# Mutating an antibody against the Candida albicans cyclin-4 N-terminal domain

The binder covers a mostly helical surface, where hydrophobic and aromatic side chains lie among polar ones beside a loop bearing an aspartate. This surface belongs to the N-terminal cyclin domain of G2/mitotic-specific cyclin-4 from Candida albicans.

Target sequence: EIFNYLHELENKFTPDPNYMDFQDDLKWEMRAVLIDWVVQVHARFNLFSETLYLTVNYIDRFLSKRRVSLSRFQLVGAVALFIAAKYEEINCPTVQEIAYMADNAYSIDEFLKAERFMIDVLEFDL

The binder is an antibody Fv with a heavy chain (HC) and a light chain (LC), each numbered sequentially.

Starting design: VH: QVQLQESGPGLVKPSQTLSLTCSFSGFSASILSSNVGWIRQPSGKGLEWLAYISSFDRIHYNPSLKSRLTISKDTSKNQVSLKITSVTAADTAVYFCARGDFRVFDYWGQGTLVTVSS VL: DIQMTQSTSSLSASVGDRVTITCRASQRINKYLAWYQQKPGKAVKLLIYYASSLQSGVPSRFSGSGSGTDYTLTISSLQQEDFATYFCQQYLEFPLTFGQGTKLEIK

Predicted complex (target, then binder):
């Protein structure tokens, strides 16, 4: 019984490798832009390497499950980073600090609503 | 290393449109993932920020030039363009493009002089 | 809009001197401040970001400090190649704004 339970958990958390075919407005080149931005923010806050790994995983899993417009694409990355940092960091960046790095393009209310939505989509217990 | 090169007309008559181009080259010099700003400097004067386009295509303009400015990207040519309409002698300056690490300009071009003269 | 003021337009110093250049913001900018070096015929060079973080490749004799509205750039032992014009820039909010510049000249 070693076995199917662990394998089922791994499959549940594995992103769809072709999820950009699902997306209406996004292409793989845009994922590279988002990940580059996430790497820059991660470096600016001197976050742990595990935080970056989790952020990328959350982005890919979310985009496998929900269509996202170009205008909301950076919000997905920002929220993923915020969630990952809250799990992994002793000193998590504030939502205001992350919003600044996203060019203040999203209100704090939008940010917090998107956080709750991403947690629901990724089926997190918080 | 990333390299930026400005290209412009050199001389423009008053009331016309000034068009500038910034070309990116070098390894990892993709405009897709870059923030780009335009800054100008009149002779013997300070630096004035003009426009900024983020890697997510959000655009910001200096409000002192209001609607005279247009910034755009051409990813197929790896270029960013700036247009300034209705130029006057006050628009005579050296024009720089620069890559932004967020809103901080870590690589600058050499600049191109534009003179507005009748 | 945030105004950046460098009250000293030029400064004379000798090789080996310790030099301090100041920059004041019209409101608090939360250390979102950068310093640049400009020499004739050369590309503008970023020295310092986030008030005190040294850009890669910049000599350690350059340092930045400050908080709130008051910021400084320090060169601990001036070298011949450091004679240039220095600009501060705030990047807390748009429009991005620069100080007027401080020209550092040979005494």
């Amino acid at each position: 019984e070693i076995f199917n339970y662990l394998h089922e958990l791994e499959n549940k958390f594995t992103p769809d490798p072709n999820y950009m075919d699902f997306q209406d407005d996004l292409k793989w080149e845009m994922r590279a832009v988002l990940i580059d931005w996430v790497v820059q923010v991660h470096a600016r806050f001197n976050l742990f390497s595990e935080t970056l790994y989790l952020t990328v995983n959350y982005i890919d899993r979310f985009l496998s499950k929900r269509r996202v417009s170009l205008s909301r694409f950076q919000l997905v990355g920002a929220v993923a980073l915020f969630i990952a940092a809250k799990y992994e960091e002793i000193n998590c960046p504030t939502v205001q600090e992350i919003a600044y790095m996203a060019d203040n393009a999203y209100s704090i209310d939008e940010f917090l609503k998107a956080e709750r939505f991403m947690i629901d989509v990724l089926e997190f217990d918080l | 290393q990333v390299q930026l090169q400005e290209s412009g007309p050199g001389l423009v008559k008053p009331s016309q449109t000034l068009s500038l181009t910034c070309s990116f080259s070098g390894f990892s010099a993709s405009i897709l993932s870059s923030n780009v700003g335009w800054i100008r400097q009149p002779s013997g004067k300070g630096l004035e920020w003009l426009a900024y386009i983020s890697s997510f295509d959000r655009i910001h303009y200096n409000p002192s030039l209001k609607s005279r400015l247009t910034i755009s990207k051409d990813t197929s040519k790896n270029q960013v363009s700036l247009k300034i309409t209705s130029v006057t002698a006050a628009d005579t300056a050296v024009y720089f493009c620069a890559r932004g690490d967020f809103r901080v300009f870590d690589y600058w071009g050499q600049g191109t002089l534009v003179t507005v003269s009748s | 809009d945030i105004q950046m003021t460098q009250s000293t337009s030029s400064l004379s110093a000798s090789v080996g001197d310790r030099v301090t250049i100041t920059c004041r913001a019209s409101q608090r900018i939360n250390k979102y401040l950068a310093w640049y070096q400009q020499k004739p015929g050369k590309a503008v060079k970023l020295l310092i970001y986030y008030a005190s973080s040294l850009q890669s490749g910049v000599p350690s004799r350059f340092s930045g400090s400050g908080s709130g509205t008051d910021y400084t750039l320090t060169i601990s032992s001036l070298q011949q190649e450091d004679f240039a014009t220095y600009f501060c820039q705030q990047y807390l909010e748009f429009p991005l704004t620069f100080g007027q510049g401080t020209k550092l000249e040979i005494k």

All structures and binding effects described here are computed, not measured. Each round mutates the running best, initially the starting design, and is compared with it.

## Round 1: HC R to V at position 58, LC F to L at position 94

HC R58, which hydrogen-bonds to target Q74 and Y106 and rests against A105, becomes valine. LC F94, which grazes target D103, becomes leucine. Predicted binding is much weaker, and both mutations are dropped.

The valine contacts target D103, and the leucine brushes target Y100. Lost hydrogen bonds or the missing aromatic ring could be responsible, but a paired change cannot tell these apart.

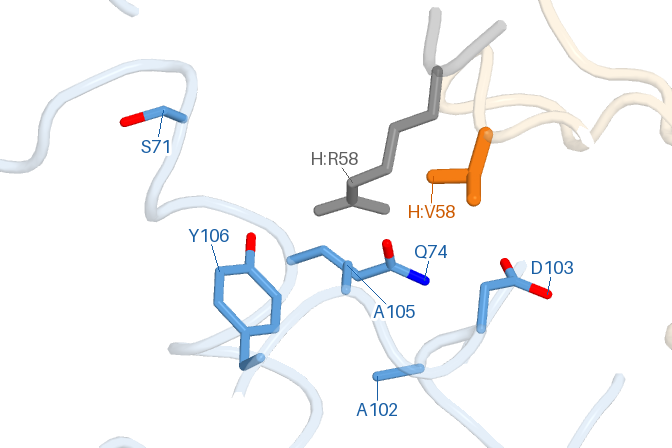
HC R to V at position 58 near target Q74, D103, A105 and Y106, with the old side chain gray, the new one orange and target residues blue. These views use one predicted model apiece and draw its polar contacts as dashes; the text goes by what most predictions agree on, which may be fewer bonds.

## Round 2: HC S to R at position 33, HC F to A at position 56

Arginine replaces HC S33, which touches target D36, and alanine replaces HC F56, which nestles among target V33, L34, W37 and Q74. The pair is far inferior by the score and is discarded.

No reliable bound arrangement emerges, so the new contacts are unknown. Stripping a ring from a hydrophobic patch and crowding a small site are both plausible causes.

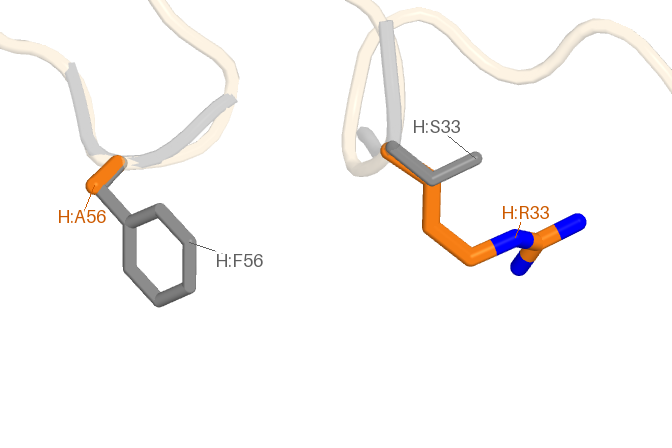
HC S to R at position 33 and F to A at position 56, with the old binder overlaid on the new pose.

## Round 3: HC S to A at position 55

HC S55, in marginal contact with target V33, loses its hydroxyl to become alanine. Predicted binding is essentially unchanged, so serine stays.

Alanine skims the same residue, suggesting that the hydroxyl contributes little.

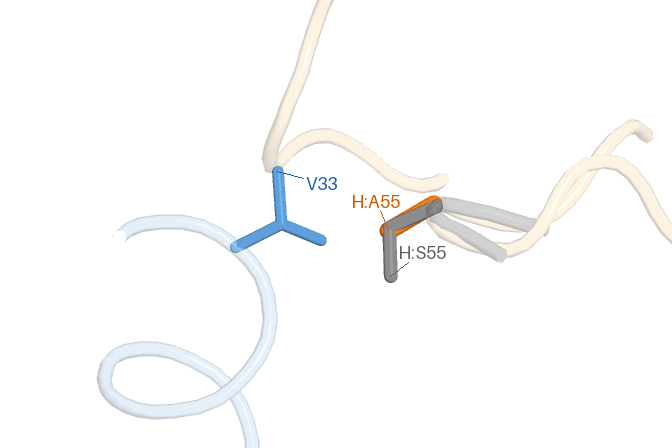
HC S to A at position 55, beside target V33.

## Round 4: LC Y to K at position 32

LC Y32 lies against target Y100 and is changed to lysine. The variant is predicted to bind slightly more weakly and is not kept.

Lysine still meets target Y100. HC R103 gains hydrogen bonds to that tyrosine, while HC H60 loses one to target D103. These mixed changes offer no clear cause.

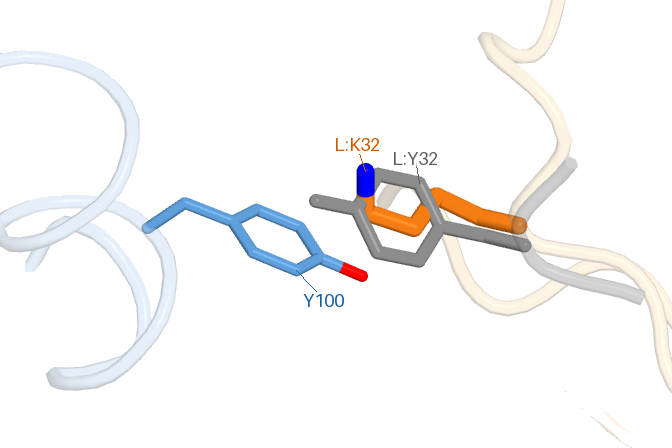
LC Y to K at position 32, beside target Y100.

## Round 5: HC F to L at position 56, LC Y to A at position 91

Leucine takes the place of HC F56 against target V33, L34, W37 and Q74. Alanine replaces LC Y91, whose backbone hydrogen-bonds to target Y100. Predicted binding is reduced, and the running best stands.

The backbone bond survives. Leucine reaches target F73 but loses W37, so this patch may prefer a broad aromatic ring, although the LC mutation could share the blame.

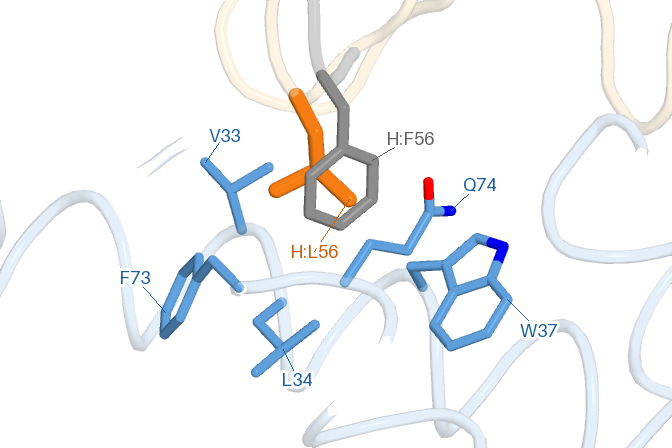
HC F to L at position 56, among target V33, L34, W37, F73 and Q74.

## Round 6: HC H to N at position 60, HC F to Q at position 102

HC H60, a hydrogen-bond partner of target D103, becomes asparagine. HC F102, which lies across target Q40, V41, R44 and M101, becomes glutamine. The result is inferior by the score and is set aside.

Asparagine makes no lasting contact. Glutamine hydrogen-bonds to target Q40 and still touches M101, but gives up V41 and R44. The new bonding probably cannot repay what the two positions lose.

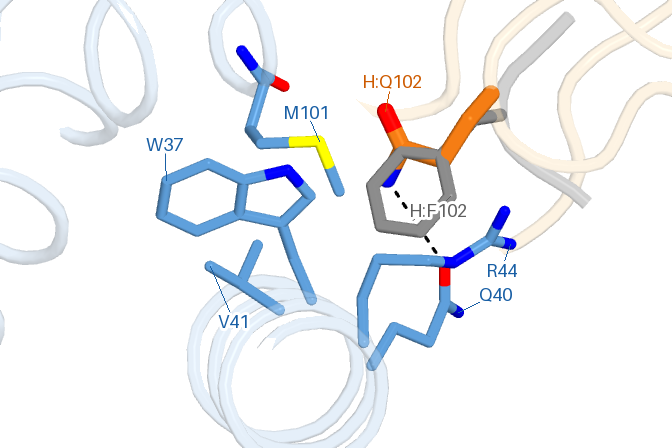
HC F to Q at position 102, with target W37, Q40, V41, R44 and M101.

## Round 7: HC R to T at position 58, LC Y to K at position 32

Threonine replaces HC R58, the partner of target Q74, A105 and Y106, while lysine replaces LC Y32 against target Y100. This design is predicted to bind more tightly and becomes the running best.

Threonine retains only target A105, and lysine stays on Y100. HC Y52 now touches and hydrogen-bonds to target D103, whose side chain loses its bond to HC H60, and HC F56 reaches target F73. Since the lysine alone is slightly unfavorable in round 4, threonine is the likelier source of the gain, perhaps by letting its neighbors settle closer.

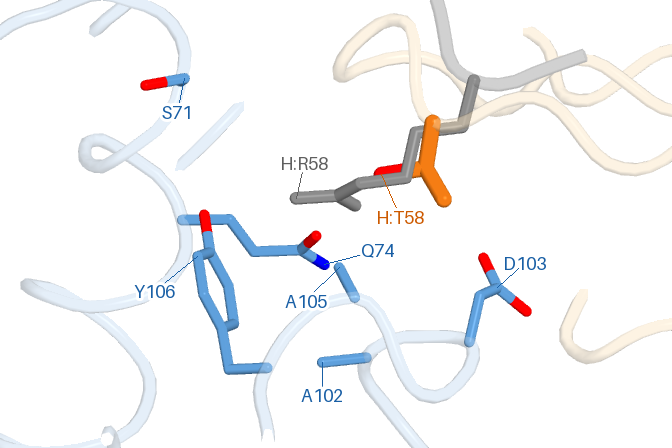
HC R to T at position 58, near target Q74, D103, A105 and Y106.

## Round 8: LC L to E at position 92

LC L92, only just in reach of target Y100, becomes glutamate. Predicted binding is slightly improved, and the mutation is carried forward.

Glutamate touches that tyrosine just as lightly, so the contacts do not explain the difference.

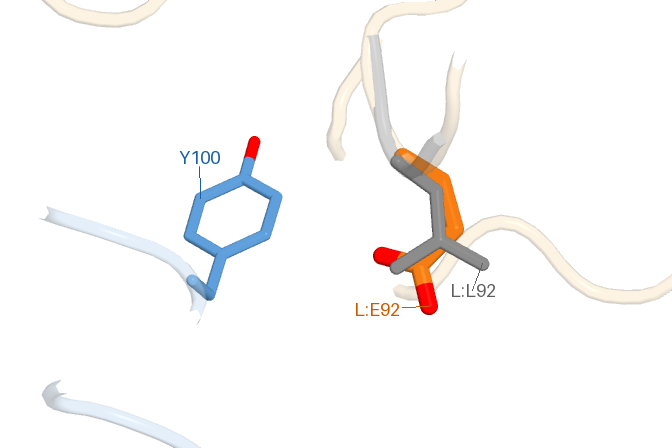
LC L to E at position 92, beside target Y100.

## Round 9: HC R to M at position 103, LC F to N at position 94

HC R103 forms a salt bridge with target D103, leans on target Y100 and hydrogen-bonds to its backbone. It becomes methionine, while LC F94, at the fringe of target D103, becomes asparagine. Predicted binding is greatly reduced, and neither is retained.

Methionine merely grazes the aspartate, and asparagine has no stable contact. Losing the charge pair is probably costly, though the lost LC ring may also matter.

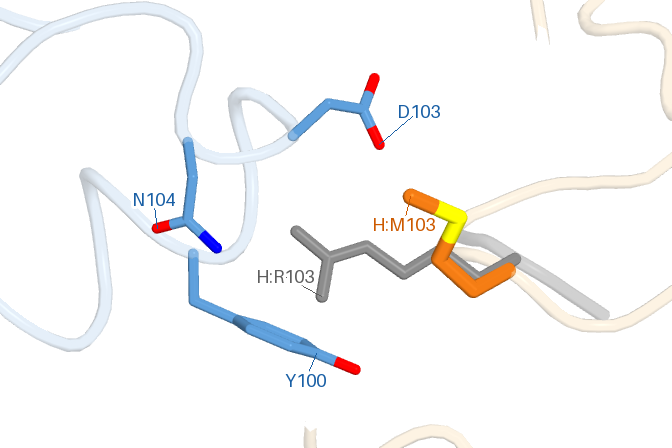
HC R to M at position 103, with target Y100, D103 and N104.

## Round 10: HC V to T at position 104, LC Y to V at position 91

HC V104, which has no persistent target contact, becomes threonine. LC Y91, bonded through its backbone to target Y100, becomes valine. Slightly superior by the score, this variant is the new running best.

Threonine also stays off the target, and valine preserves the backbone bond, which needs no particular side chain. HC F102 loses a contact with target W37. Nothing here accounts for the gain or assigns it to either mutation.

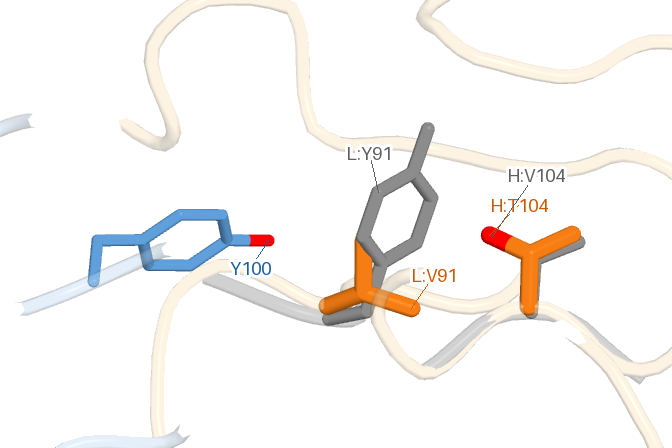
LC Y to V at position 91 and HC V to T at position 104, with target Y100.

## Round 11: LC E to L at position 92

LC E92, lightly touching target Y100, reverts to leucine. Predicted binding is about the same, and glutamate remains.

Leucine makes the same glancing contact. Reversing a mutation tests its worth, and the small benefit in round 8 appears marginal or dependent on neighboring residues.

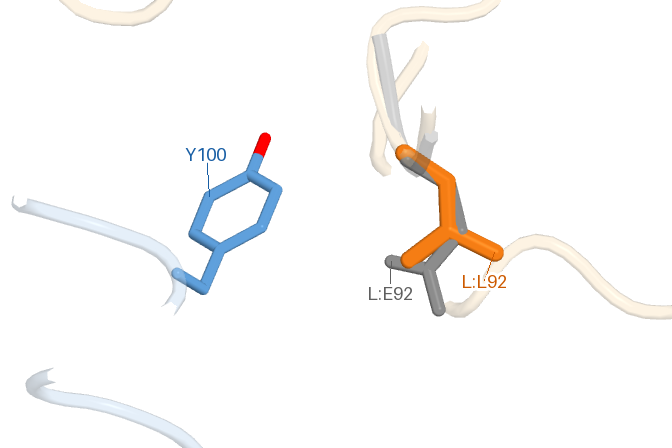
LC E to L at position 92, beside target Y100.

## Round 12: HC S to A at position 55, HC H to R at position 60

Alanine replaces HC S55 at the edge of target V33, and arginine replaces HC H60, which hydrogen-bonds to the backbone of target D103. The variant is roughly level by the score and is not adopted.

Alanine still skims target V33, while arginine bonds to the backbones of both target D103 and N104. The cost of immobilizing a long side chain may cancel the added bonding.

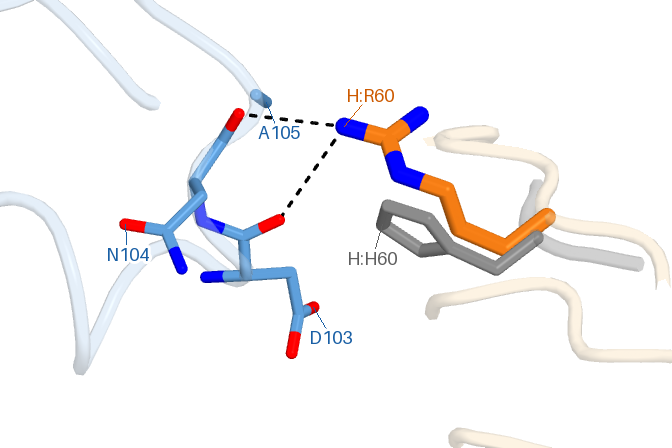
HC H to R at position 60, with target D103, N104 and A105.

## Round 13: LC K to N at position 32

LC K32, resting on target Y100, becomes asparagine. Predicted binding shows no real change, so lysine stays.

Asparagine keeps that contact and adds hydrogen bonds to target R44 and Y100. Such bonds may simply replace ones to water, yielding little net benefit.

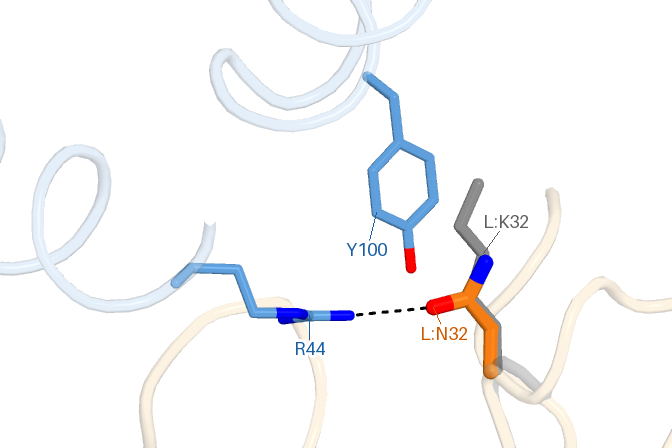
LC K to N at position 32, with target R44 and Y100.

## Round 14: LC K to Y at position 32

The original tyrosine replaces LC K32 against target Y100. This leaves predicted binding practically unchanged, and the running best holds.

Tyrosine lies against the same residue. The position seems tolerant, which supports crediting HC T58 for the gain in round 7.

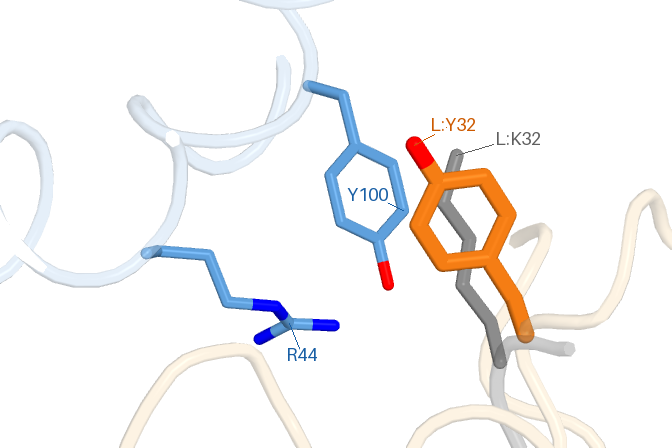
LC K to Y at position 32, with target R44 and Y100.

## Round 15: HC T to I at position 58, LC E to M at position 92

HC T58, in contact with target A105, becomes isoleucine, and LC E92, brushing target Y100, becomes methionine. The pair is predicted to bind more weakly and is dropped.

Isoleucine still meets target A105, and methionine grazes Y100 and N104. The contacts reveal little, but both mutations put nonpolar groups near a polar loop, which may be unfavorable.

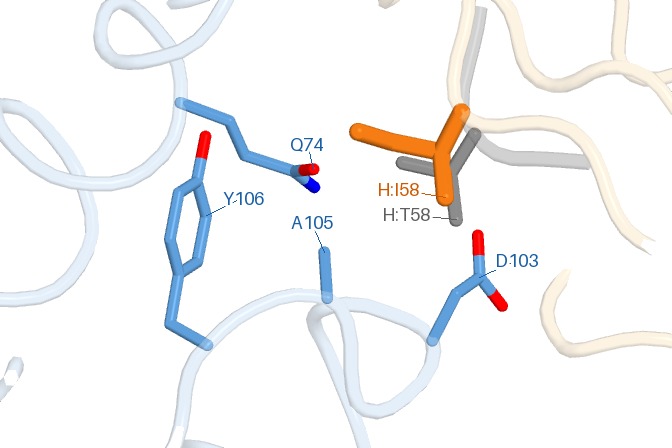
HC T to I at position 58, with target Q74, D103, A105 and Y106.

## Round 16: HC R to K at position 103

Lysine replaces HC R103, which holds target Y100 and pairs with target D103. The two designs are comparable by the score, and arginine is retained.

Lysine reproduces the salt bridge, the packing against target Y100 and the bond to its backbone. Read alongside round 9, this suggests that a positive charge on a long side chain is what counts.

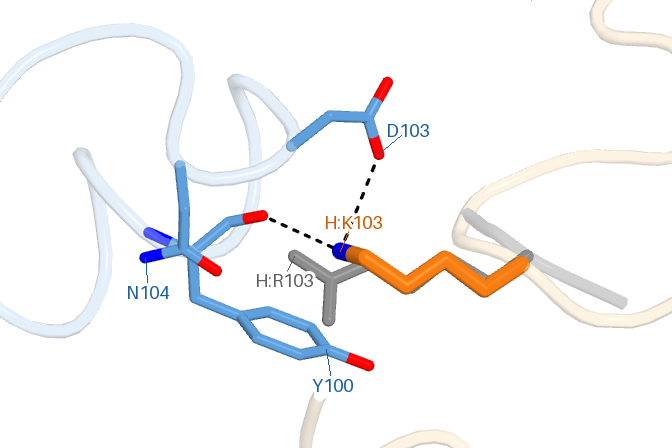
HC R to K at position 103, with target Y100, D103 and N104.

## Round 17: HC L to R at position 32, HC F to G at position 102

HC L32, lying against target E29 and V33, becomes arginine. HC F102, covering target Q40, V41 and M101, becomes glycine. Predicted binding is far weaker, and both are discarded.

Arginine shifts to target M30 and L70, while glycine holds no steady contact. LC K32 also ends up near the like-charged target R44. Lost hydrophobic packing at either site probably contributes, possibly compounded by that repulsion.

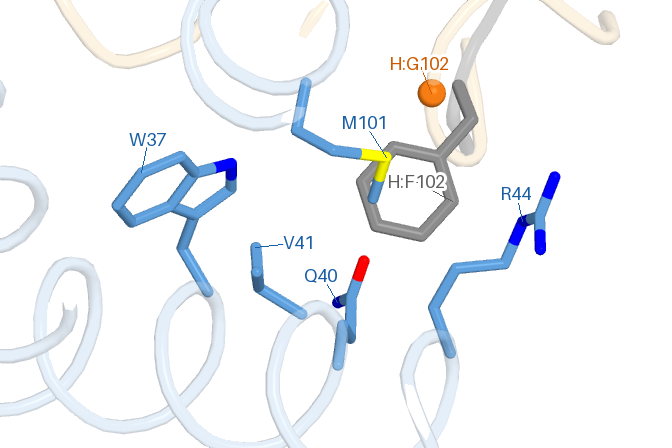
HC F to G at position 102, with target W37, Q40, V41, R44 and M101.

## Round 18: LC F to L at position 94

LC F94, which scarcely reaches target D103, becomes leucine. The variant is inferior by the score, so phenylalanine stays.

Leucine has no lasting target contact. HC R103 gains a hydrogen bond to target N104 but loses its salt bridge to target D103 and its bond to the Y100 backbone. The ring may therefore help position that arginine, and its removal could explain part of rounds 1 and 9.

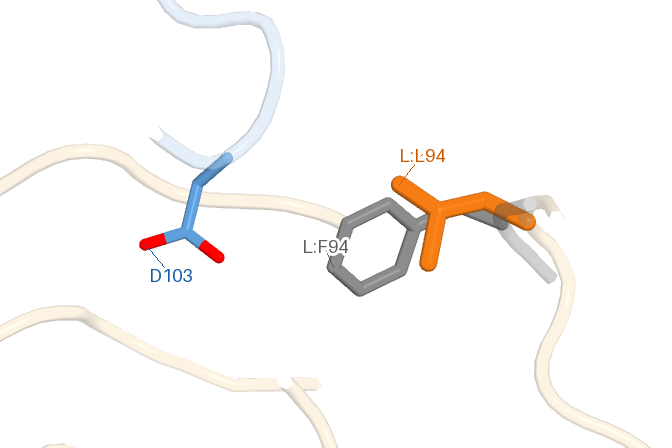
LC F to L at position 94, beside target D103.

## The final design and what this target wants

The best design overall comes from round 10 and is predicted to bind far more tightly than the start. Its HC carries R to T at position 58 and V to T at position 104. Its LC carries Y to K at position 32, Y to V at position 91 and L to E at position 92. Its interface is modelled with confidence.

Final design: VH: QVQLQESGPGLVKPSQTLSLTCSFSGFSASILSSNVGWIRQPSGKGLEWLAYISSFDTIHYNPSLKSRLTISKDTSKNQVSLKITSVTAADTAVYFCARGDFRTFDYWGQGTLVTVSS VL: DIQMTQSTSSLSASVGDRVTITCRASQRINKKLAWYQQKPGKAVKLLIYYASSLQSGVPSRFSGSGSGTDYTLTISSLQQEDFATYFCQQVEEFPLTFGQGTKLEIK

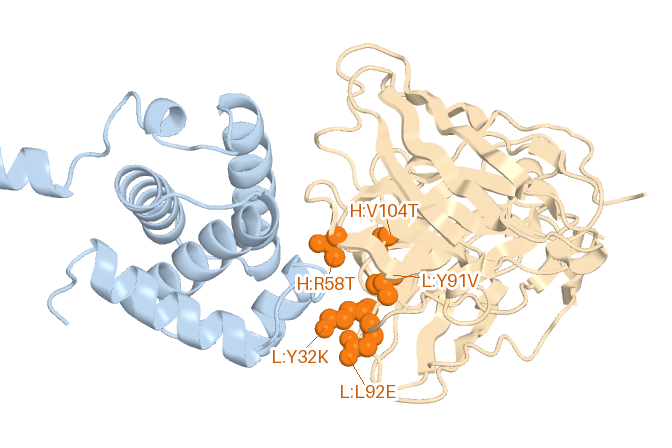
The final complex, with the target pale blue, the binder pale orange and side chains that differ from the start as orange spheres.

On the helices, the predictions favor large hydrophobic side chains: HC F56 against target V33, L34, W37 and F73, HC F102 against target Q40, V41 and M101, and HC L32 against target E29 and V33. Smaller or polar replacements fare poorly, though all come paired with other mutations.

Around target D103, they favor arginine or lysine at HC position 103, with phenylalanine at LC position 94 as its likely support. A small polar threonine at HC position 58 appears to let HC Y52 engage the same aspartate. HC position 55 and LC position 32 are permissive, and LC position 91 makes its bond through the backbone.

The predictions argue against removing the anchoring rings or neutralizing HC position 103 and, more tentatively, against valine or isoleucine at HC position 58. They give little reward for extra hydrogen bonds at LC position 32 or HC position 60.